# Shaping a minibinder to the edge of an oxidoreductase

The surface covered by the binder lay along an exposed β-strand of an NADP oxidoreductase from *Microbacterium*, flanked by helices and loops bearing both hydrophobic and charged side chains. The binder was a miniprotein of 64 residues. All structures and effects on binding described here were a prediction model's estimates, and none was measured.

Target sequence: MRNLTSSIVVVAVPLNKYRTLAPDLLAGRTVIDAMNYWAPIDGEIDEFENDERTSSEIVQAYLSGSDVVKTLNHIGYHDLEEDGRLPGSEDRRALALAGGNNDAKALVAGFIDRLGYDPVDAGPLESGRAFQPGTEIFNGSHSATQLRSILAADREPARA

Starting binder sequence: MSKLIPVPKFKPGSERAFYLQPEGSDSDDIPVPMTNGKTPVLFVQDDESIELLEDALEFVEENL

In silico complex, binder last:
Amino acid sequence: MRNLTSSIVVVAVPLNKYRTLAPDLLAGRTVIDAMNYWAPIDGEIDEFENDERTSSEIVQAYLSGSDVVKTLNHIGYHDLEEDGRLPGSEDRRALALAGGNNDAKALVAGFIDRLGYDPVDAGPLESGRAFQPGTEIFNGSHSATQLRSILAADREPARA
Amino acid sequence: MSKLIPVPKFKPGSERAFYLQPEGSDSDDIPVPMTNGKTPVLFVQDDESIELLEDALEFVEENL
């Protein structure tokens, strides 16, 4: 059998366990990073505190053979199971995604849509900073229009 | 059509995975939601699901 599409793996373990994932097993796959780092709750982890990269970029470097897409980290599991709506519904919640591979993001966007949410591409993997713990996106439920507005504001540098 | 059974609660960082129970089965379930009905999606939430991941991937890619 020829496998034209590799299985997606959603990683939702505690972030400090990410190195227990087997990079060789995940090579060639799209990996959804649904993990969170929240130092006030989970304690400081030097690797994530002392690096300029986002947590997902650190995970991507560890899983170098995979295409990491950050998403699903900003919705609770109860909401994920209960709040999905059909495409075109006016009150459909949006979920952000970020990643460095466009084909992987398209695949993940299709999955988000199937779950009942509007996918909103935030850009490259470092853009996941816009929906990590402590952000407006992480702390609420937003429409696609609202998410795009928040993301656009985050990308605008202060004018010189 | 296959029955999707929401098994143990999904939460990022939780110890549980989502499982798909094949219709007519009462034995070991593989966590297999699908994109567009075609691409399996496996959730890894704890040490047990990490340990099972290789077998689950092999199963779904050979049988689903």

At the outset, binder residues 40 to 44 paired with the target strand through backbone hydrogen bonds to Ile8, Val10 and Ala12. On one side, the binder's Val41 and Phe43 touched target Phe111. On the other, the binder's helix lay across target Leu25 and formed salt bridges with target Lys17 and Arg29. Every mutation below was made in the binder, and each design was compared with its parent, the best design up to that point.

## The paired strand and its neighbours

The first design changed methionine 34 to leucine and phenylalanine 43 to isoleucine. It was worth a look because it left predicted binding about where it had been. The binder shifted, and its Leu34 settled against target Phe111, which the methionine had only grazed. Its smaller Ile43 kept target Val10 but let go of Phe111, so gains and losses may have cancelled. The starting design remained the parent.

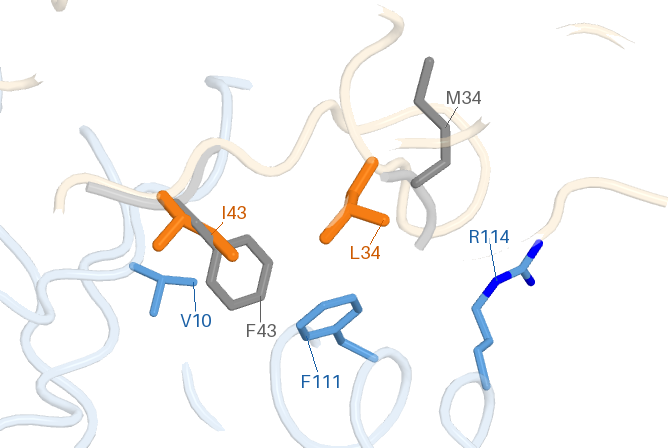
Phenylalanine 43 to isoleucine and methionine 34 to leucine near target Val10, Phe111 and Arg114, with old side chains in gray, new ones in orange and target residues in blue. These views use one predicted model apiece and draw its polar contacts as dashes; some don't hold up in repeat predictions, and the text doesn't count them.

For lysine 9 to isoleucine, proline 12 to valine, proline 40 to glutamate and glutamine 45 to isoleucine, the model expected binding to fall. It could not place this design with confidence. Of the replaced residues, only Pro40 had made firm contact, resting on target Ser7 and hydrogen bonding to the Ile8 backbone. Its rigid ring may have prepared the binder strand for pairing.

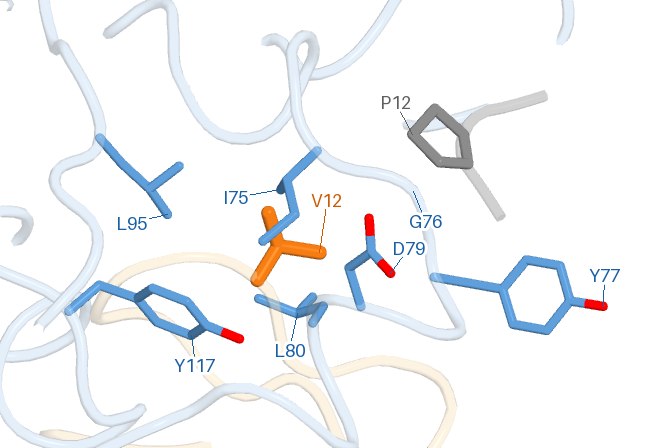
Proline 12 to valine, overlaid on the parent's pose, near target Tyr77, Asp79 and Leu80.

Incorporating phenylalanine 10 to aspartate, proline 40 to serine and aspartate 47 to glutamine reduced predicted affinity. No dependable pose emerged. The mutations removed an aromatic ring from target Leu80, the proline from target Ser7 and a negative charge from target Lys17, and any of these losses could have mattered.

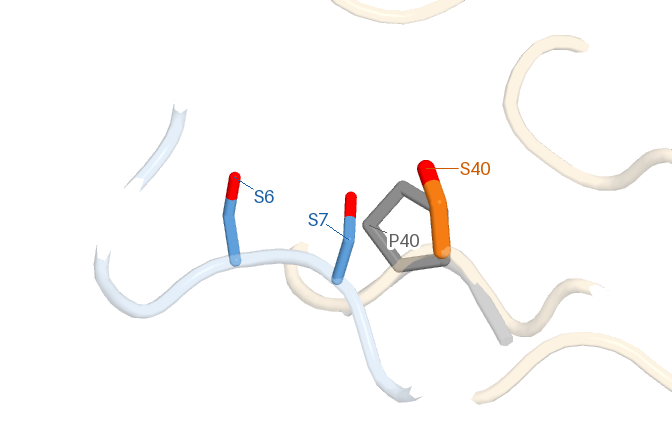
Proline 40 to serine beside target Ser6 and Ser7.

After proline 40 to leucine and phenylalanine 43 to tyrosine, computed affinity stood far below the parent's. The binder's position became uncertain. Besides losing the proline, this design added a hydroxyl to a ring that had lain on target Val10 and Phe111, where a polar group would probably have lacked a partner.

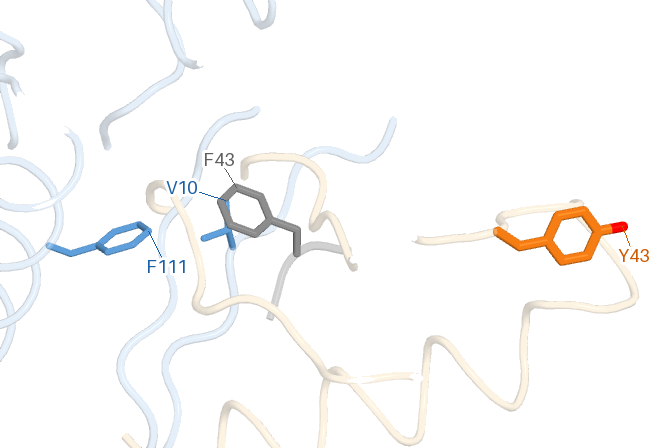
Phenylalanine 43 to tyrosine, overlaid on the parent's pose, with target Val10 and Phe111.

Phenylalanine 18 to tryptophan, threonine 35 to isoleucine, glutamine 45 to glutamate and glutamate 54 to lysine merited a look because together they severely impaired predicted binding. The model found no convincing placement. Binder Glu54 had rested on target Leu25, while the other positions had made little or no contact, so the contacts left the size of the loss unexplained.

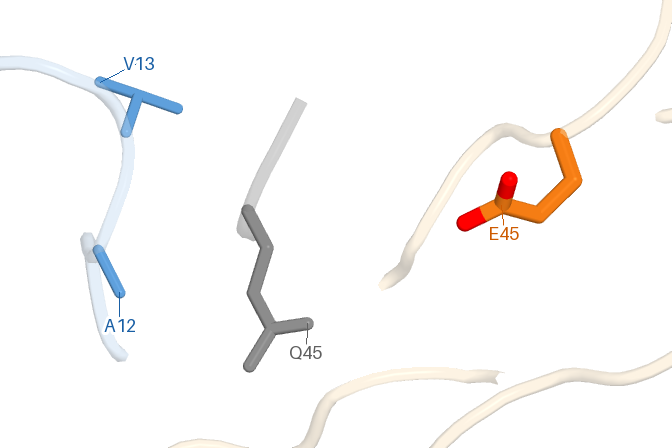
Glutamine 45 to glutamate, overlaid on the parent's pose, near target Ala12 and Val13.

For proline 12 to valine, valine 44 to leucine, leucine 53 to glutamate and leucine 57 to threonine, the model expected a steep fall in binding. The pose was unresolved. Both of the binder's helix leucines had covered target Leu25, and polar replacements plausibly spoiled that hydrophobic patch. The mutation at 44 also altered a residue whose backbone had paired with target Val10 and Ala12.

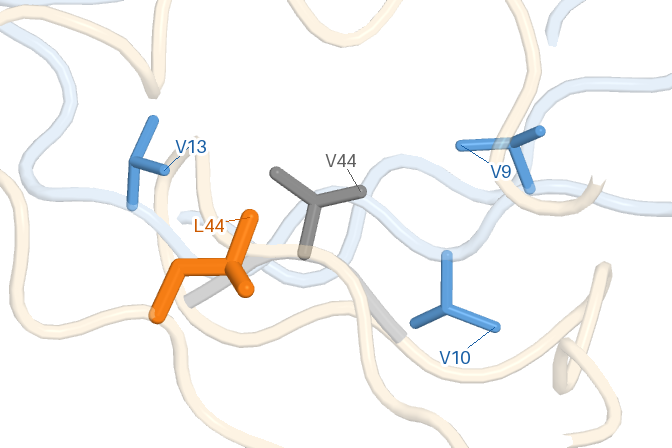
Valine 44 to leucine, overlaid on the parent's pose, with target Val9, Val10 and Val13.

Introducing serine 14 to alanine and phenylalanine 43 to tryptophan sharply reduced predicted affinity. No trustworthy complex was obtained. Binder Ser14 had made no lasting contact, which made the tryptophan the likelier cause. The tolerance of isoleucine at 43, alongside the losses with tyrosine and tryptophan, suggested limited room over target Val10.

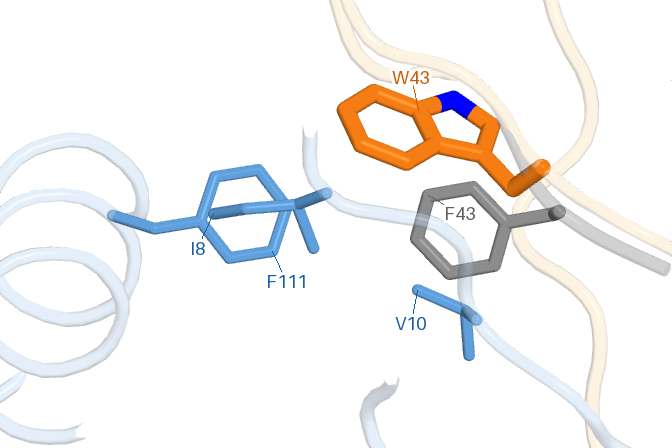
Phenylalanine 43 to tryptophan among target Ile8, Val10 and Phe111.

With lysine 9 to serine, lysine 11 to threonine, valine 41 to isoleucine and glutamine 45 to alanine, modelled affinity lay far below the parent's. Again the binder had no reliable position. Only its Val41 had been closely engaged, against target Ile8 and Phe111. An extra carbon may have crowded that spot, although the other mutations could not be excluded.

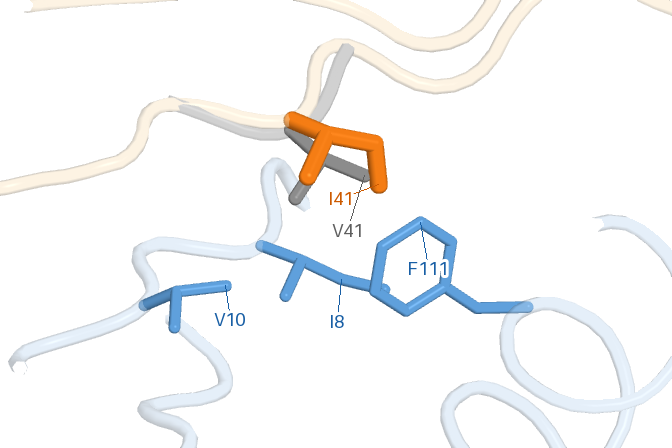
Valine 41 to isoleucine beside target Ile8, Val10 and Phe111.

## The helix bearing target Phe111 and Arg114

Serine 14 to asparagine, proline 33 to isoleucine and threonine 35 to glutamate deserved a look because they greatly improved predicted binding. Binder Ile33 reached target Phe111, which the proline had not. Binder Glu35 lay against Phe111 and formed a salt bridge with target Arg114, which the threonine had only brushed, plausibly supplying both the length and the charge that this site suited. Binder Asn14 made no stable contact. As the pose shifted, binder Lys9 paired with target Glu81 and binder Phe10 left target Leu80. This design became the parent.

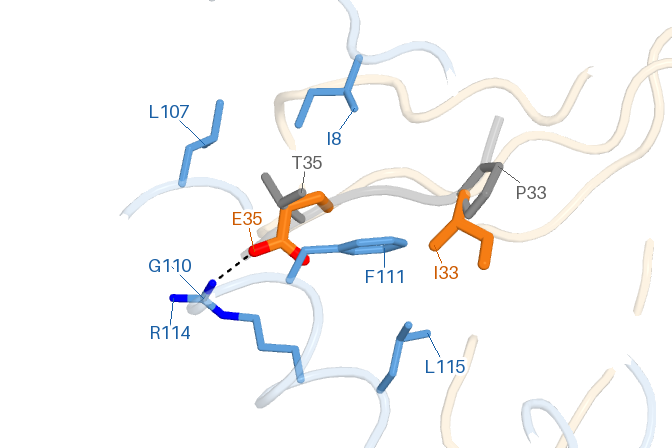
Threonine 35 to glutamate and proline 33 to isoleucine near target Phe111, Arg114 and Leu115.

For isoleucine 33 to valine, glutamate 35 to arginine, leucine 42 to methionine and leucine 53 to glutamate, the model expected binding to drop steeply. It settled on no credible pose. Binder Arg35 brought a like charge toward target Arg114, and binder Glu53 replaced a leucine that had covered target Val9 and Leu25. Both were plausible liabilities, while the mutation at 42 also fell within the paired strand.

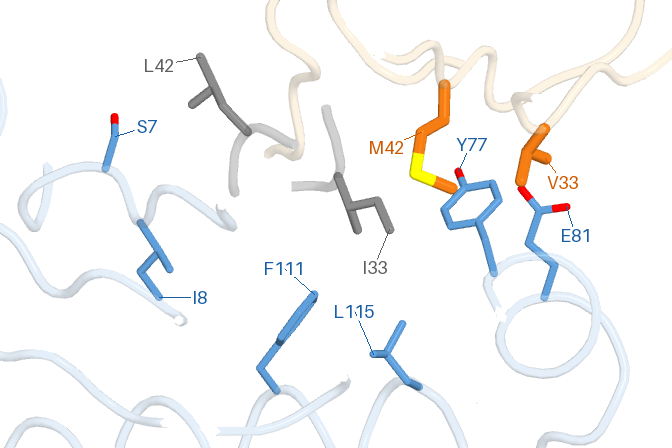
Leucine 42 to methionine and isoleucine 33 to valine, overlaid on the parent's pose, with target Ser7, Ile8 and Phe111.

Incorporating glutamate 35 to arginine, threonine 39 to valine and aspartate 46 to asparagine lowered predicted affinity. Binder Arg35 still touched target Arg114, but the salt bridge and the Phe111 contact were gone, the most evident explanation for the loss. Binder residue 39 moved from target Ile8 to Thr5, and residue 46 stayed peripheral.

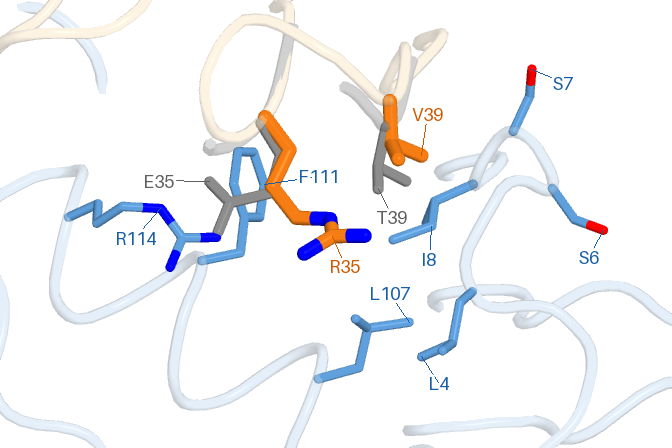
Threonine 39 to valine and glutamate 35 to arginine near target Ser6, Ile8, Phe111 and Arg114.

After isoleucine 33 to valine and threonine 39 to serine, computed affinity stood about level with the parent's. The shorter Val33 lost target Phe111, and Ser39 only skimmed target Ile8 and its surroundings. Neither original contact therefore seemed essential, which pointed indirectly to binder Glu35 as a source of the earlier gain. The parent was retained.

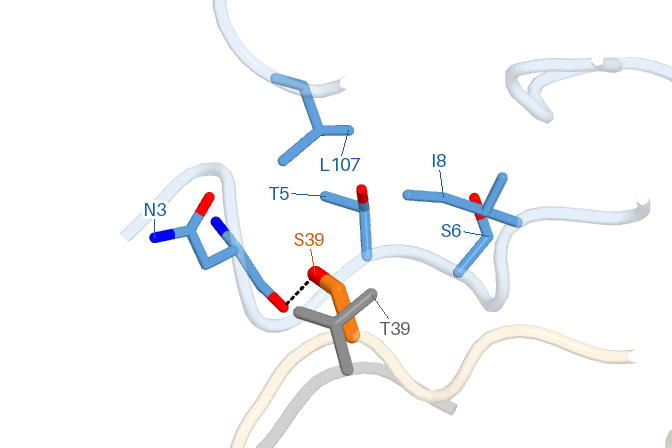
Threonine 39 to serine near target Asn3, Ser6, Ile8 and Leu107.

Glutamate 35 to lysine, aspartate 47 to threonine and glutamate 54 to phenylalanine repaid a look because they greatly weakened predicted binding. Binder Lys35 hardly reached target Arg114, and binder Thr47 lost target Lys17, although Phe54 kept target Leu25. The shifted pose also separated binder Lys9 from target Glu81. Losing charge pairing across the interface probably accounted for the decline.

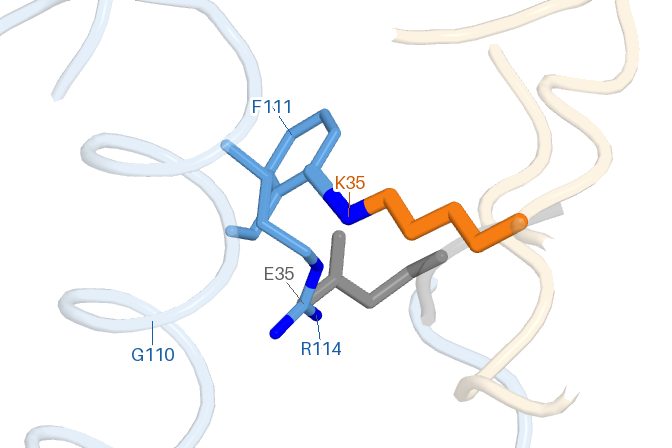
Glutamate 35 to lysine near target Gly110, Phe111 and Arg114.

For glutamate 35 to phenylalanine and valine 60 to glutamate, the model expected a large fall in binding. Binder Phe35 engaged neither target Phe111 nor Arg114, so hydrophobic bulk was apparently no substitute for the acid. Binder residue 60 lost its faint contact with target Ser7. The pose moved, breaking the salt bridge to target Glu81, and new contacts from binder Phe10 and Pro12 did not compensate.

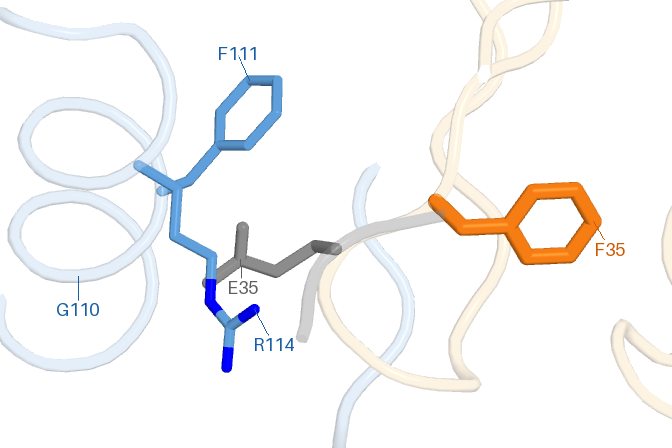
Glutamate 35 to phenylalanine near target Gly110, Phe111 and Arg114.

## The rim of the interface and the binder's loops

Introducing proline 40 to isoleucine and glutamate 61 to glutamine reduced predicted affinity. Binder Ile40 kept the backbone bond to target Ile8 and added one to Ser6, but no longer rested on Ser7. Neutral Gln61 gave up the salt bridge with target Arg29. The added hydrogen bonding apparently did not repay these losses.

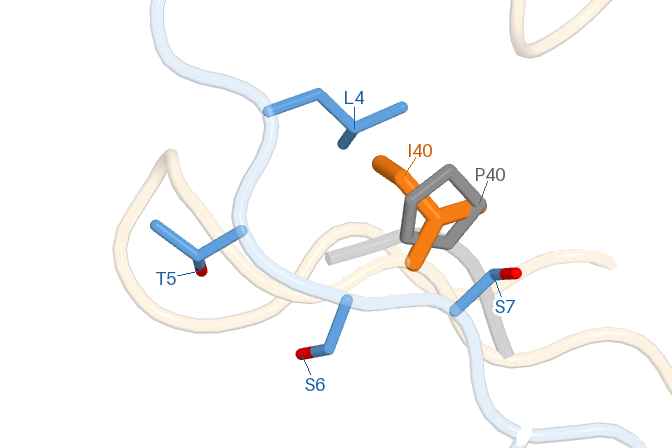
Proline 40 to isoleucine beside target Thr5, Ser6 and Ser7.

After proline 12 to isoleucine and aspartate 29 to serine, modelled affinity stood above the parent's. Binder Ile12 lay against target Leu80, where the proline had made no lasting contact, while residue 29 remained off the interface. Binder Gly13 formed backbone hydrogen bonds with target Leu80 and Glu81, as did binder Asn14 with target Leu115. The loop's closer fit seemed to outweigh the loss of the salt bridges from binder Lys9 and Glu35. Earlier designs with valine at 12 had fared poorly amid other mutations, so removing this proline was no guarantee. This design became the parent.

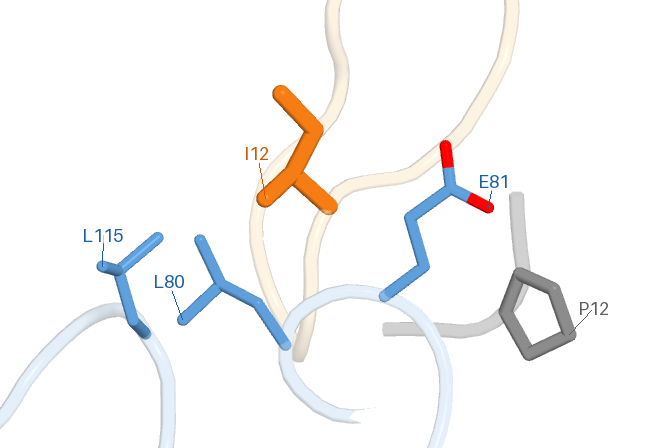
Proline 12 to isoleucine, with the old binder overlaid on the new pose, near target Leu80, Glu81 and Leu115.

Phenylalanine 18 to tryptophan, serine 27 to aspartate, valine 32 to isoleucine and glutamate 51 to lysine were worth a look because they improved predicted binding. None of these positions held the target before or after, so their contacts did not explain the gain. They may have adjusted the binder's fold: its Lys9 regained target Glu81 and its Phe10 settled on target Glu81 and Glu82, while its helix lost some contact. All were carried into the new parent.

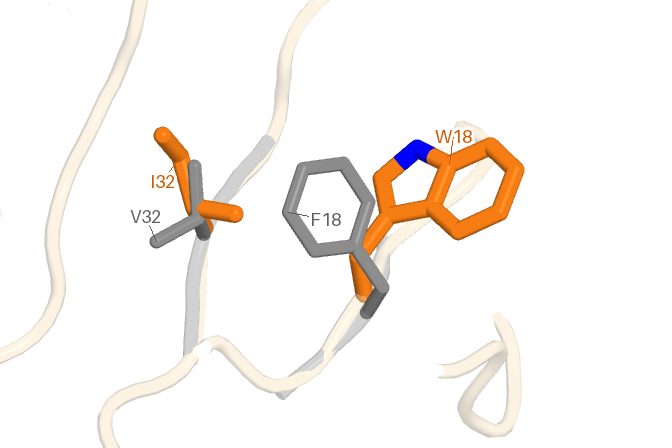
Phenylalanine 18 to tryptophan and valine 32 to isoleucine, with no target residue near enough to be drawn.

For isoleucine 12 to proline, asparagine 14 to serine and glutamine 45 to valine, the model expected binding to fall sharply. Binder Pro12 lost target Leu80, and Ser14 lost the asparagine's hold on target Gly84, Arg85 and Leu115. Binder Val45 could not reproduce the glutamine's hydrogen bond to target Tyr77. The salt bridge from binder Glu35 returned, but apparently could not make up for the loosened loop.

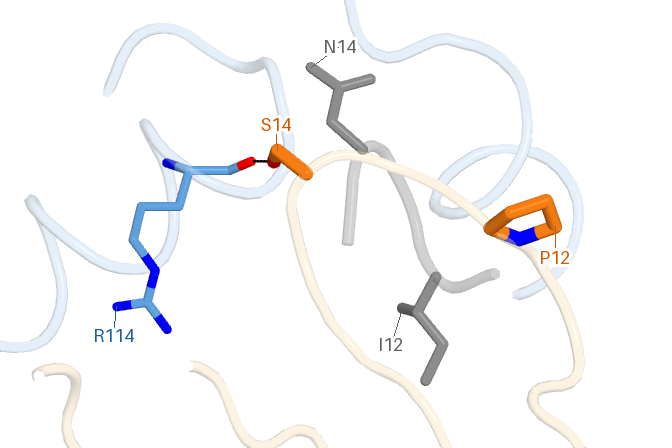
Asparagine 14 to serine and isoleucine 12 to proline, with the old binder overlaid on the new pose, and target Arg114.

Incorporating phenylalanine 10 to asparagine, asparagine 14 to aspartate, leucine 42 to isoleucine and aspartate 47 to glutamate greatly reduced predicted affinity. Binder Ile42 preserved strand pairing, but Asn10 left target Glu81 and Glu82, and Glu47 touched target Lys17 without a salt bridge. Binder Asp14 lost its grip, and Gly13 lost its backbone bonds. Unlike asparagine, aspartate lacks a side-chain donor for a backbone carbonyl such as that of target Arg85, which may have helped release the loop.

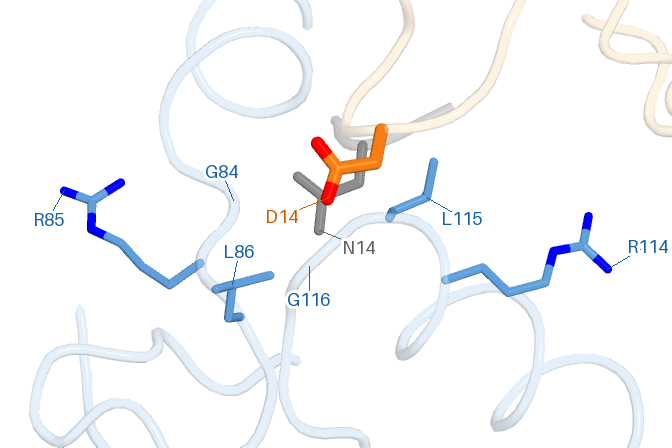
Asparagine 14 to aspartate near target Gly84, Arg85, Arg114 and Leu115.

## What the surface favored

The best design was the one that introduced Trp18, Asp27, Ile32 and Lys51, having inherited Ile12, Asn14, Ser29, Ile33 and Glu35. Its interface was modelled with confidence, and its predicted binding far exceeded that of the starting design.

Final binder sequence: MSKLIPVPKFKIGNERAWYLQPEGSDDDSIPIIMENGKTPVLFVQDDESIKLLEDALEFVEENL

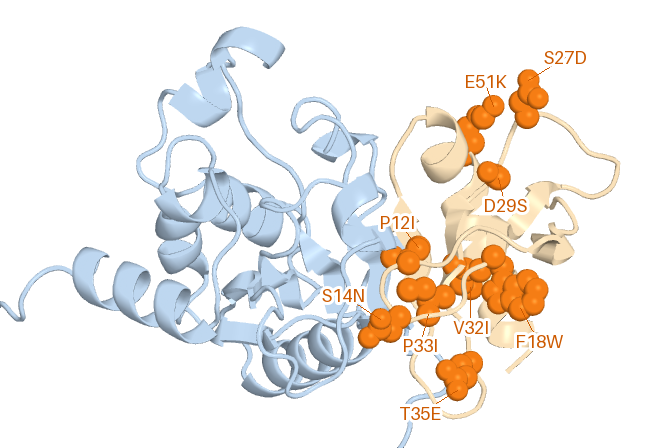
The whole final complex, with the target in pale blue, the binder in pale orange and side chains that differ from the start as orange spheres.

Since every design combined mutations, preferences at single positions remained inferences. The predictions favored a binder strand paired with target Ile8, Val10 and Ala12, with proline at 40, valine at 41 and a nonpolar residue no larger than phenylalanine at 43. Along the binder helix, they favored leucines at 53 and 57 over target Leu25, with Asp47 and Glu61 opposite target Lys17 and Arg29.

In the binder loop, they favored Lys9 and Phe10 by target Glu81, Ile12 on target Leu80, and Asn14 against the backbone of target Arg85 and Leu115. Binder Gln45 supplied a hydrogen bond to target Tyr77. Glutamate was preferred at binder position 35, although in the final complex binder Glu15 made the salt bridge to target Arg114.

The predictions argued against larger rings at 43, positive or aromatic residues at 35, polar replacements for the helix leucines, and serine or aspartate in place of Asn14.